Q: The target is a DUF7674 domain-containing protein from an Alphaproteobacteria bacterium: MIDREYFISTILSEFPEFLEFWQEHLRYWDGEVRTVGIDVSAFSSFVISEISNMSKEKRQCVFALVEKSLNYGTEDIKAAVATQFLENLLNAESAKKIKAEDFIDFLQPESRKYCEAWDNFTGIKNN
The starting binder is an antibody Fv, numbered sequentially along each chain: VH: QVQLVQSGAELKKPGASVKLSCKASGYTFTNAYDSWVKQATGQGLEWIGEIFPLVGATYYNEKFKGRATLTADKSTSTAYMELRSLRSEDSAVYFCARNRFQEGFYIWGTGTTVTVSS VL: DIQMTQSPSSLSASVGDRVTITCKASDHILHDYAWYQQKPGQAPRLLISGDGSLATGVPSRFSGSGTGKDYTLTISSLQPEDFATYYCQQYFLYPFTFGGGTKVEIK

Co-folded model of the target and the binder:
Amino acid sequence: MIDREYFISTILSEFPEFLEFWQEHLRYWDGEVRTVGIDVSAFSSFVISEISNMSKEKRQCVFALVEKSLNYGTEDIKAAVATQFLENLLNAESAKKIKAEDFIDFLQPESRKYCEAWDNFTGIKNN
Amino acid sequence: QVQLVQSGAELKKPGASVKLSCKASGYTFTNAYDSWVKQATGQGLEWIGEIFPLVGATYYNEKFKGRATLTADKSTSTAYMELRSLRSEDSAVYFCARNRFQEGFYIWGTGTTVTVSS
Amino acid sequence: DIQMTQSPSSLSASVGDRVTITCKASDHILHDYAWYQQKPGQAPRLLISGDGSLATGVPSRFSGSGTGKDYTLTISSLQPEDFATYYCQQYFLYPFTFGGGTKVEIK
């Protein structure tokens, strides 16, 4: 099972540049209870800011971790990856902060299924 | 270049504990997982667990949970495995190894022989 | 736990032979598998991981393939330095598990 600690640890391993962003996130929330969704949202914010500059290999890594977390995560990680990562990406694309071509071809089957269902629910097409 | 240098051979009696070390050289100690693997003489490989030193997250094979403890010291770039309540079947070579998400164990330590005899 | 069933347990071959070793996972492991080579008295050495990518410094005569649950390691032309024991591994789900090994011996 993939828990919050594994999810964040894997990101820090694969993206050393996330460490500074993560430490600021911890400082901002110091003394507060952080939900799994709050922590996953820190990663989605990082990805949204960096995805246009990521190599294919790094983007593949992001979406492989997301897919594995949807399939094999704890229930709170599954929910957070869906609502605080995938939905955040789709909202950023709708707001034109990122382009669909930055991520659409990297969505694996469960991630793609979720994004398509969310677009149908909201009535917003992400192509 | 990362190298993993392991502590020397250990001779122990049943019921004792042993703490093995695995020192990484190079600046990459905190950006990957340190796994521990057991190999009894003439036998296959058995994963014990892993630690992510940056945050101290640990994951164990259930067979070793409760007896094995993984720790890391970032300041010395050293990972440790403590194995308690030793039995004769714990006699083995113990390797540390480095791995990352979706990568195999790409660097292995030299191994530490632990002999448990009465 | 995902079991890795490796076959054969041993084989004899001559220099120049094509050698194939198989590993069957008890569940889907996608791309999270590896092959290792181990010589007596040494640590294992990574040969192949992921989607069949060769590790740094591994000769091109080694190749890996497979999907779903069935994975193979192929040595296209066996060399004297290839006589060793080979292990498959999955690192898809905890606990990570290894195959039982295949000892490749000179005929």
Where do they meet?

A: On a mostly helical patch. The heavy chain covers target residues from Glu5 to Leu19, with heavy-chain Arg100 forming a salt bridge to target Glu14. The light chain meets target Tyr6, Lys68 and Tyr72. All structures and binding outcomes here are computed predictions, not measurements. Each variant is compared with the reference, the best design so far.

Q: How would heavy-chain Asn31Leu change engagement with the target?

A: It strengthens predicted engagement and becomes the reference. Both residues hydrogen-bond to target Ser13 through the backbone, and heavy-chain Leu54 loses contact with target Leu19, so the contacts don't explain the gain. A nonpolar side chain of moderate size may suit this CDR-H1 position.

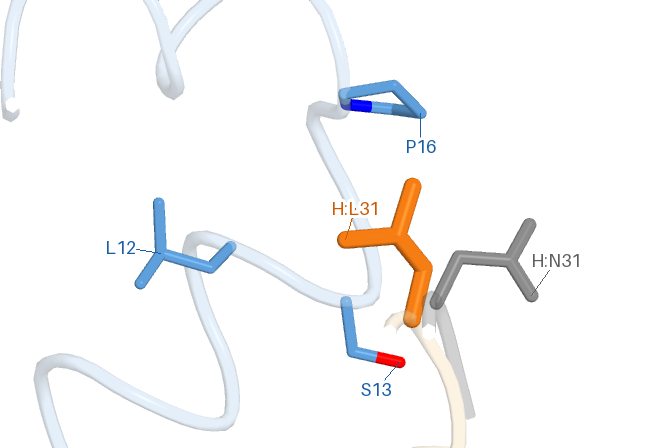
Heavy-chain Asn31Leu, with the old side chain gray, the new one orange, and target Leu12, Ser13 and Pro16 blue. These views use one predicted model apiece and draw its polar contacts as dashes; the text goes by what most predictions agree on, which may be fewer bonds.

Q: How would heavy-chain Tyr33Trp + heavy-chain Phe101Leu + light-chain Tyr94Phe affect the interaction?

A: They are predicted to strengthen it, and all three carry forward. Heavy-chain Trp33 gives up a hydrogen bond to target Thr10 but spreads its larger ring across target Tyr6 and Ser9. Heavy-chain Leu101 keeps target Thr10 and Glu14 while releasing Cys61, Ala64 and Leu65. That may make room for heavy-chain Gln102, which now reaches target Glu14 and Cys61. Light-chain Phe94 stays against target Tyr6. No single change can take the credit.

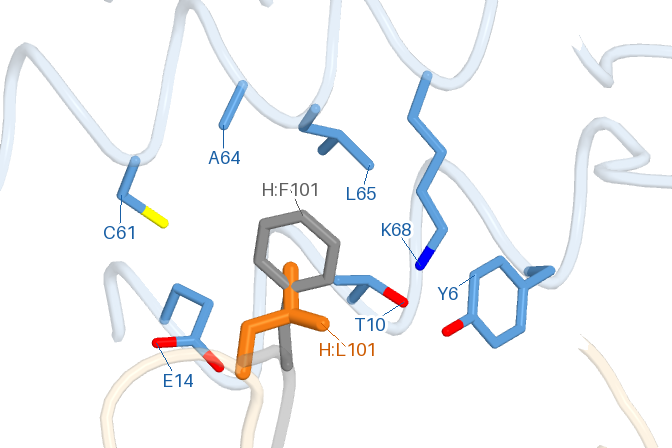
Heavy-chain Phe101Leu among target Thr10, Glu14, Cys61, Ala64 and Leu65.

Q: True or false: light-chain Tyr91Asp + Leu93Thr + Phe94Leu changes binding very little.

A: False; predicted binding deteriorates, so the reference stands. In CDR-L3, Asp91 gains a backbone hydrogen bond to target Lys68, while Thr93 and Leu94 still meet target Tyr72 and Tyr6, perhaps with too little nonpolar surface. Heavy-chain Gln102 also loses a hydrogen bond to target Glu14. The effects can't be separated.

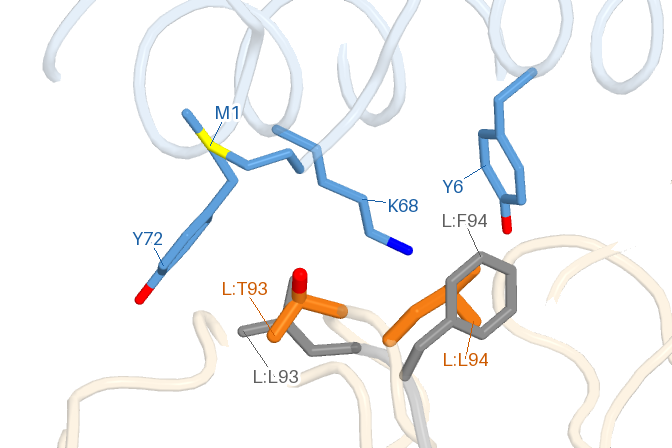
Light-chain Leu93Thr + Phe94Leu with target Tyr6, Lys68 and Tyr72.

Q: What's the verdict on light-chain Ser53Thr?

A: Neutral. Predicted binding is about the same, and the change isn't kept. Neither side chain makes a lasting target contact from this CDR-L2 position, so the extra methyl group probably has nothing to engage.

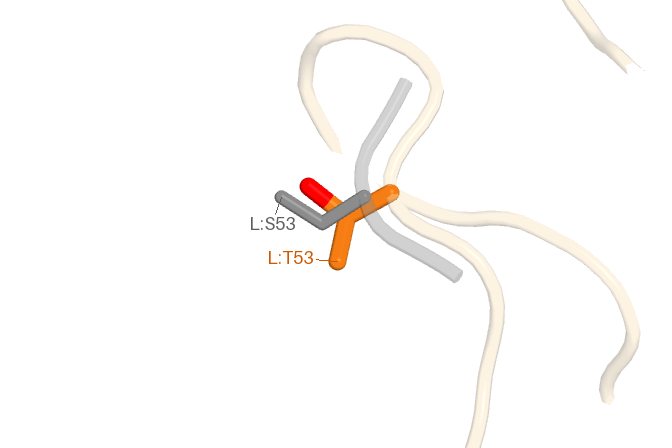
Light-chain Ser53Thr, with no target residue near enough to draw.

Q: How does heavy-chain Phe52Leu alter the interaction?

A: The modelled interaction is greatly diminished. The CDR-H2 phenylalanine lies across target Ser9, Leu12 and Ser13, whereas leucine reaches only the serines. Heavy-chain Leu54 picks up target Leu12, but apparently cannot replace a broad ring resting on the helix.

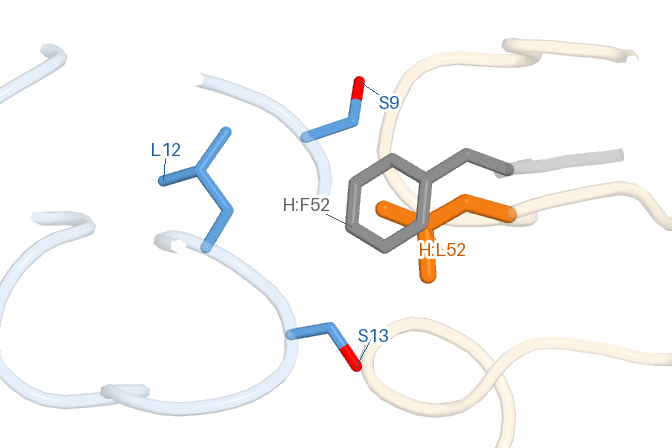
Heavy-chain Phe52Leu beside target Ser9, Leu12 and Ser13.

Q: Should I be worried or hopeful about light-chain Tyr91Leu?

A: Worried: binding is predicted to worsen. The tyrosine only grazes target Lys68, and leucine gains a backbone hydrogen bond there. However, target Glu14 loses its salt bridge to heavy-chain Arg100 and a hydrogen bond to heavy-chain Gln102. The earlier variant replacing this tyrosine also disturbs those partners, so its ring may help position CDR-H3.

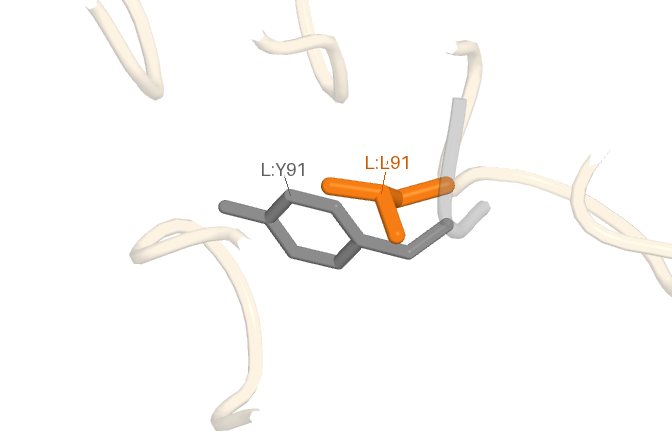
Light-chain Tyr91Leu, with no target residue within drawing range.

Q: What would heavy-chain Leu31Phe do to engagement?

A: It weakens predicted engagement, so leucine stays. Both side chains rest against target Pro16 and Leu19, and phenylalanine even restores a backbone hydrogen bond to target Ser13 that the reference lacks. The contacts leave the loss unexplained, though the ring may be too bulky.

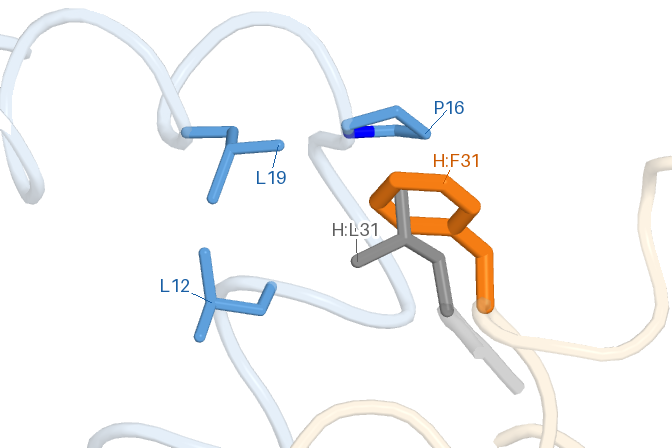
Heavy-chain Leu31Phe near target Leu12, Pro16 and Leu19.

Q: How would heavy-chain Ala57Met change the interaction?

A: It is expected to weaken it. Either CDR-H2 residue touches target Glu5, and methionine finds no additional partner. A long, flexible, nonpolar side chain may be a poor neighbour for that charged residue.

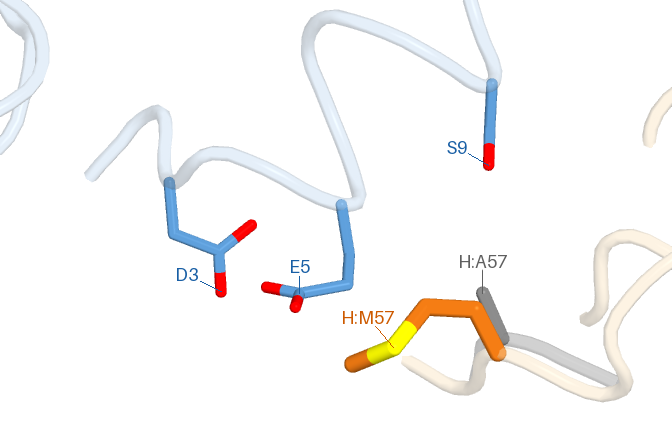
Heavy-chain Ala57Met with target Asp3, Glu5 and Ser9.

Q: True or false: compared with the reference, light-chain Leu30Pro makes little difference.

A: False; predicted binding improves, and this becomes the reference. Leucine just brushes target Gln108, and proline has no consistent contact, but neighbouring light-chain His31 now settles against target Ala64. Proline restricts the backbone, so the benefit may come from shaping CDR-L1.

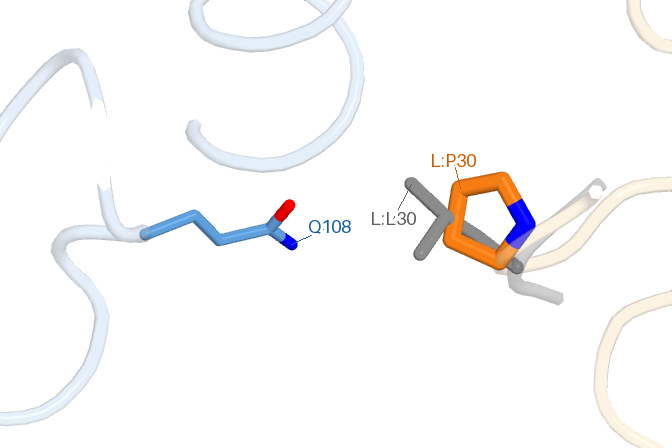
Light-chain Leu30Pro near target Gln108.

Q: What's the verdict on heavy-chain Arg100Gly + heavy-chain Gln102Leu + light-chain Phe92Met?

A: Unfavourable, with weaker predicted binding. The heavy-chain changes remove a salt bridge and several hydrogen bonds around target Glu14, although the new leucine touches target Gln60, Cys61 and Ala64. Light-chain Met92 keeps target Tyr72 but loses Lys68. The added nonpolar contact seemingly fails to cover the combined losses.

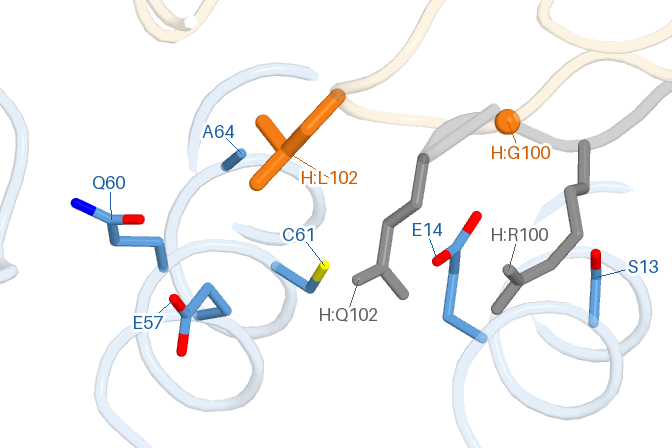
Heavy-chain Arg100Gly + Gln102Leu with target Ser13, Glu14, Gln60, Cys61 and Ala64.

Q: State how light-chain Leu93Asn alters the interaction.

A: The computed interaction is sharply diminished. Asparagine still touches target Tyr72, but its polar amide is probably a poorer match for the ring than leucine. Heavy-chain Arg100 and Gln102 also lose hydrogen bonds to target Glu14.

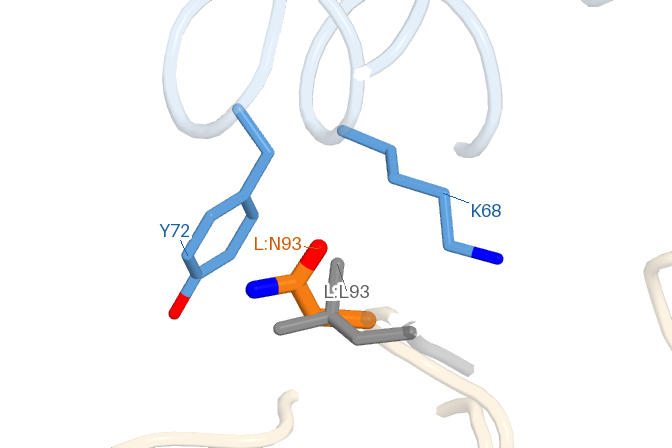
Light-chain Leu93Asn beside target Lys68 and Tyr72.

Q: Is heavy-chain Tyr59Pro + light-chain Phe92Tyr + light-chain Leu93Lys cause for hope or concern?

A: Concern: binding is predicted to be far worse. Heavy-chain Pro59 still touches target Tyr6 but loses the tyrosine's hydrogen bonds to target Asp3 and the Tyr6 backbone. Light-chain Tyr92 adds a hydrogen bond to target Asn71, while light-chain Lys93 puts a charged side chain against target Tyr72. Hydrogen bonds to target Glu14 disappear again. The blame can't be assigned to one change.

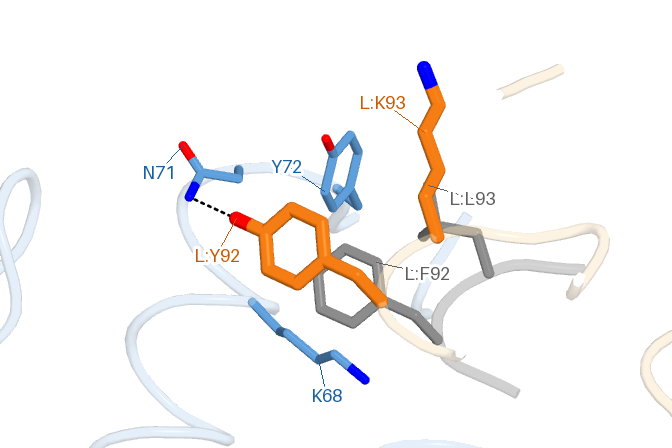
Light-chain Phe92Tyr + Leu93Lys with target Lys68, Asn71 and Tyr72.

Q: How would light-chain Pro30Gln change engagement?

A: It leaves predicted engagement about the same, and proline stays. Glutamine skims target Gln108, while light-chain His31 loses target Ala64. Neither that contact nor proline's rigidity therefore seems essential, and the advantage over leucine remains unexplained.

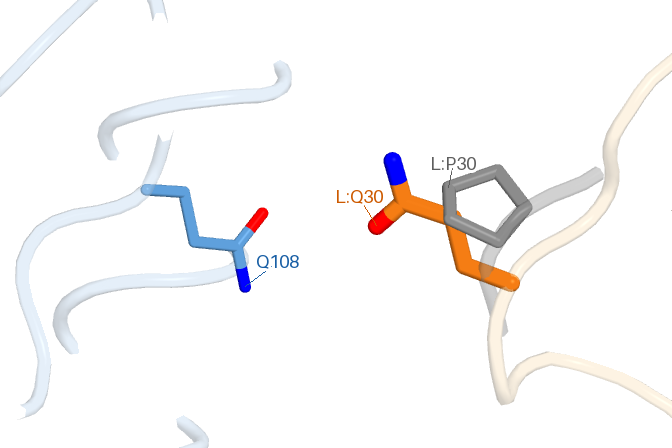
Light-chain Pro30Gln near target Gln108.

Q: How would light-chain Phe92Met alone affect the interaction?

A: It is predicted to weaken it greatly. Methionine retains target Tyr72 and the backbone hydrogen bond to target Lys68, but no longer lies against that lysine. Heavy-chain hydrogen bonds to target Glu14 also go. The ring may both cover the lysine's hydrocarbon stem and steady the neighbouring loops.

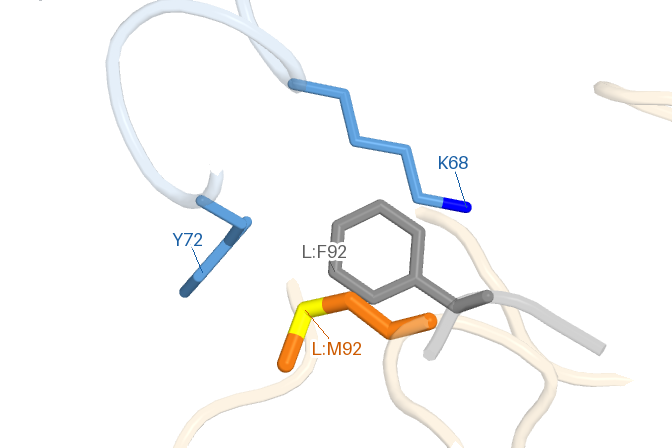
Light-chain Phe92Met beside target Lys68 and Tyr72.

Q: Which design comes out best?

A: The one with heavy-chain Asn31Leu + Tyr33Trp + Phe101Leu and light-chain Leu30Pro + Tyr94Phe. It is predicted to bind far better than the start, with a confidently modelled interface: VH: QVQLVQSGAELKKPGASVKLSCKASGYTFTLAWDSWVKQATGQGLEWIGEIFPLVGATYYNEKFKGRATLTADKSTSTAYMELRSLRSEDSAVYFCARNRLQEGFYIWGTGTTVTVSS VL: DIQMTQSPSSLSASVGDRVTITCKASDHIPHDYAWYQQKPGQAPRLLISGDGSLATGVPSRFSGSGTGKDYTLTISSLQPEDFATYYCQQYFLFPFTFGGGTKVEIK

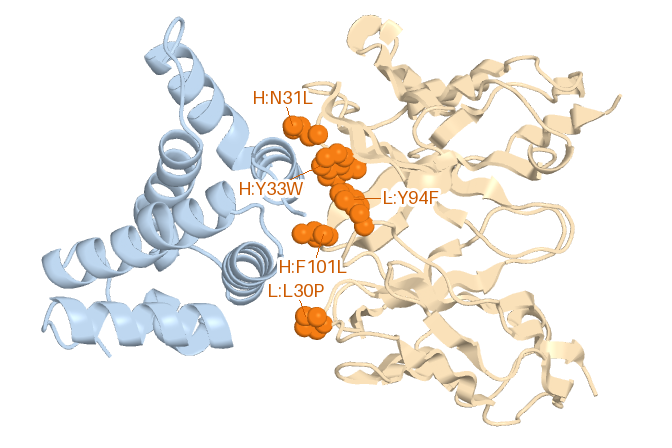
The final complex, with the target pale blue, the binder pale orange and the changed side chains as orange spheres.

Q: What does this target want from a binder?

A: The predictions favour aromatic and nonpolar packing around a polar anchor. Heavy-chain Phe52 covers target Ser9, Leu12 and Ser13, while light-chain Phe92 and Leu93 together cover target Lys68 and Tyr72. The anchor is target Glu14, held by heavy-chain Arg100 and Gln102, and many weaker variants loosen it. Heavy-chain Trp33 and Tyr59 and light-chain Phe94 surround target Tyr6, and light-chain Asp32 pairs with target Lys68, though none of these is tested alone.

The predictions also favour a medium nonpolar residue at heavy-chain 31, a small one at heavy-chain 57 and tyrosine at light-chain 91. They argue most strongly against trading the rings at heavy-chain 52 or light-chain 92 for aliphatic side chains, or making light-chain 93 polar.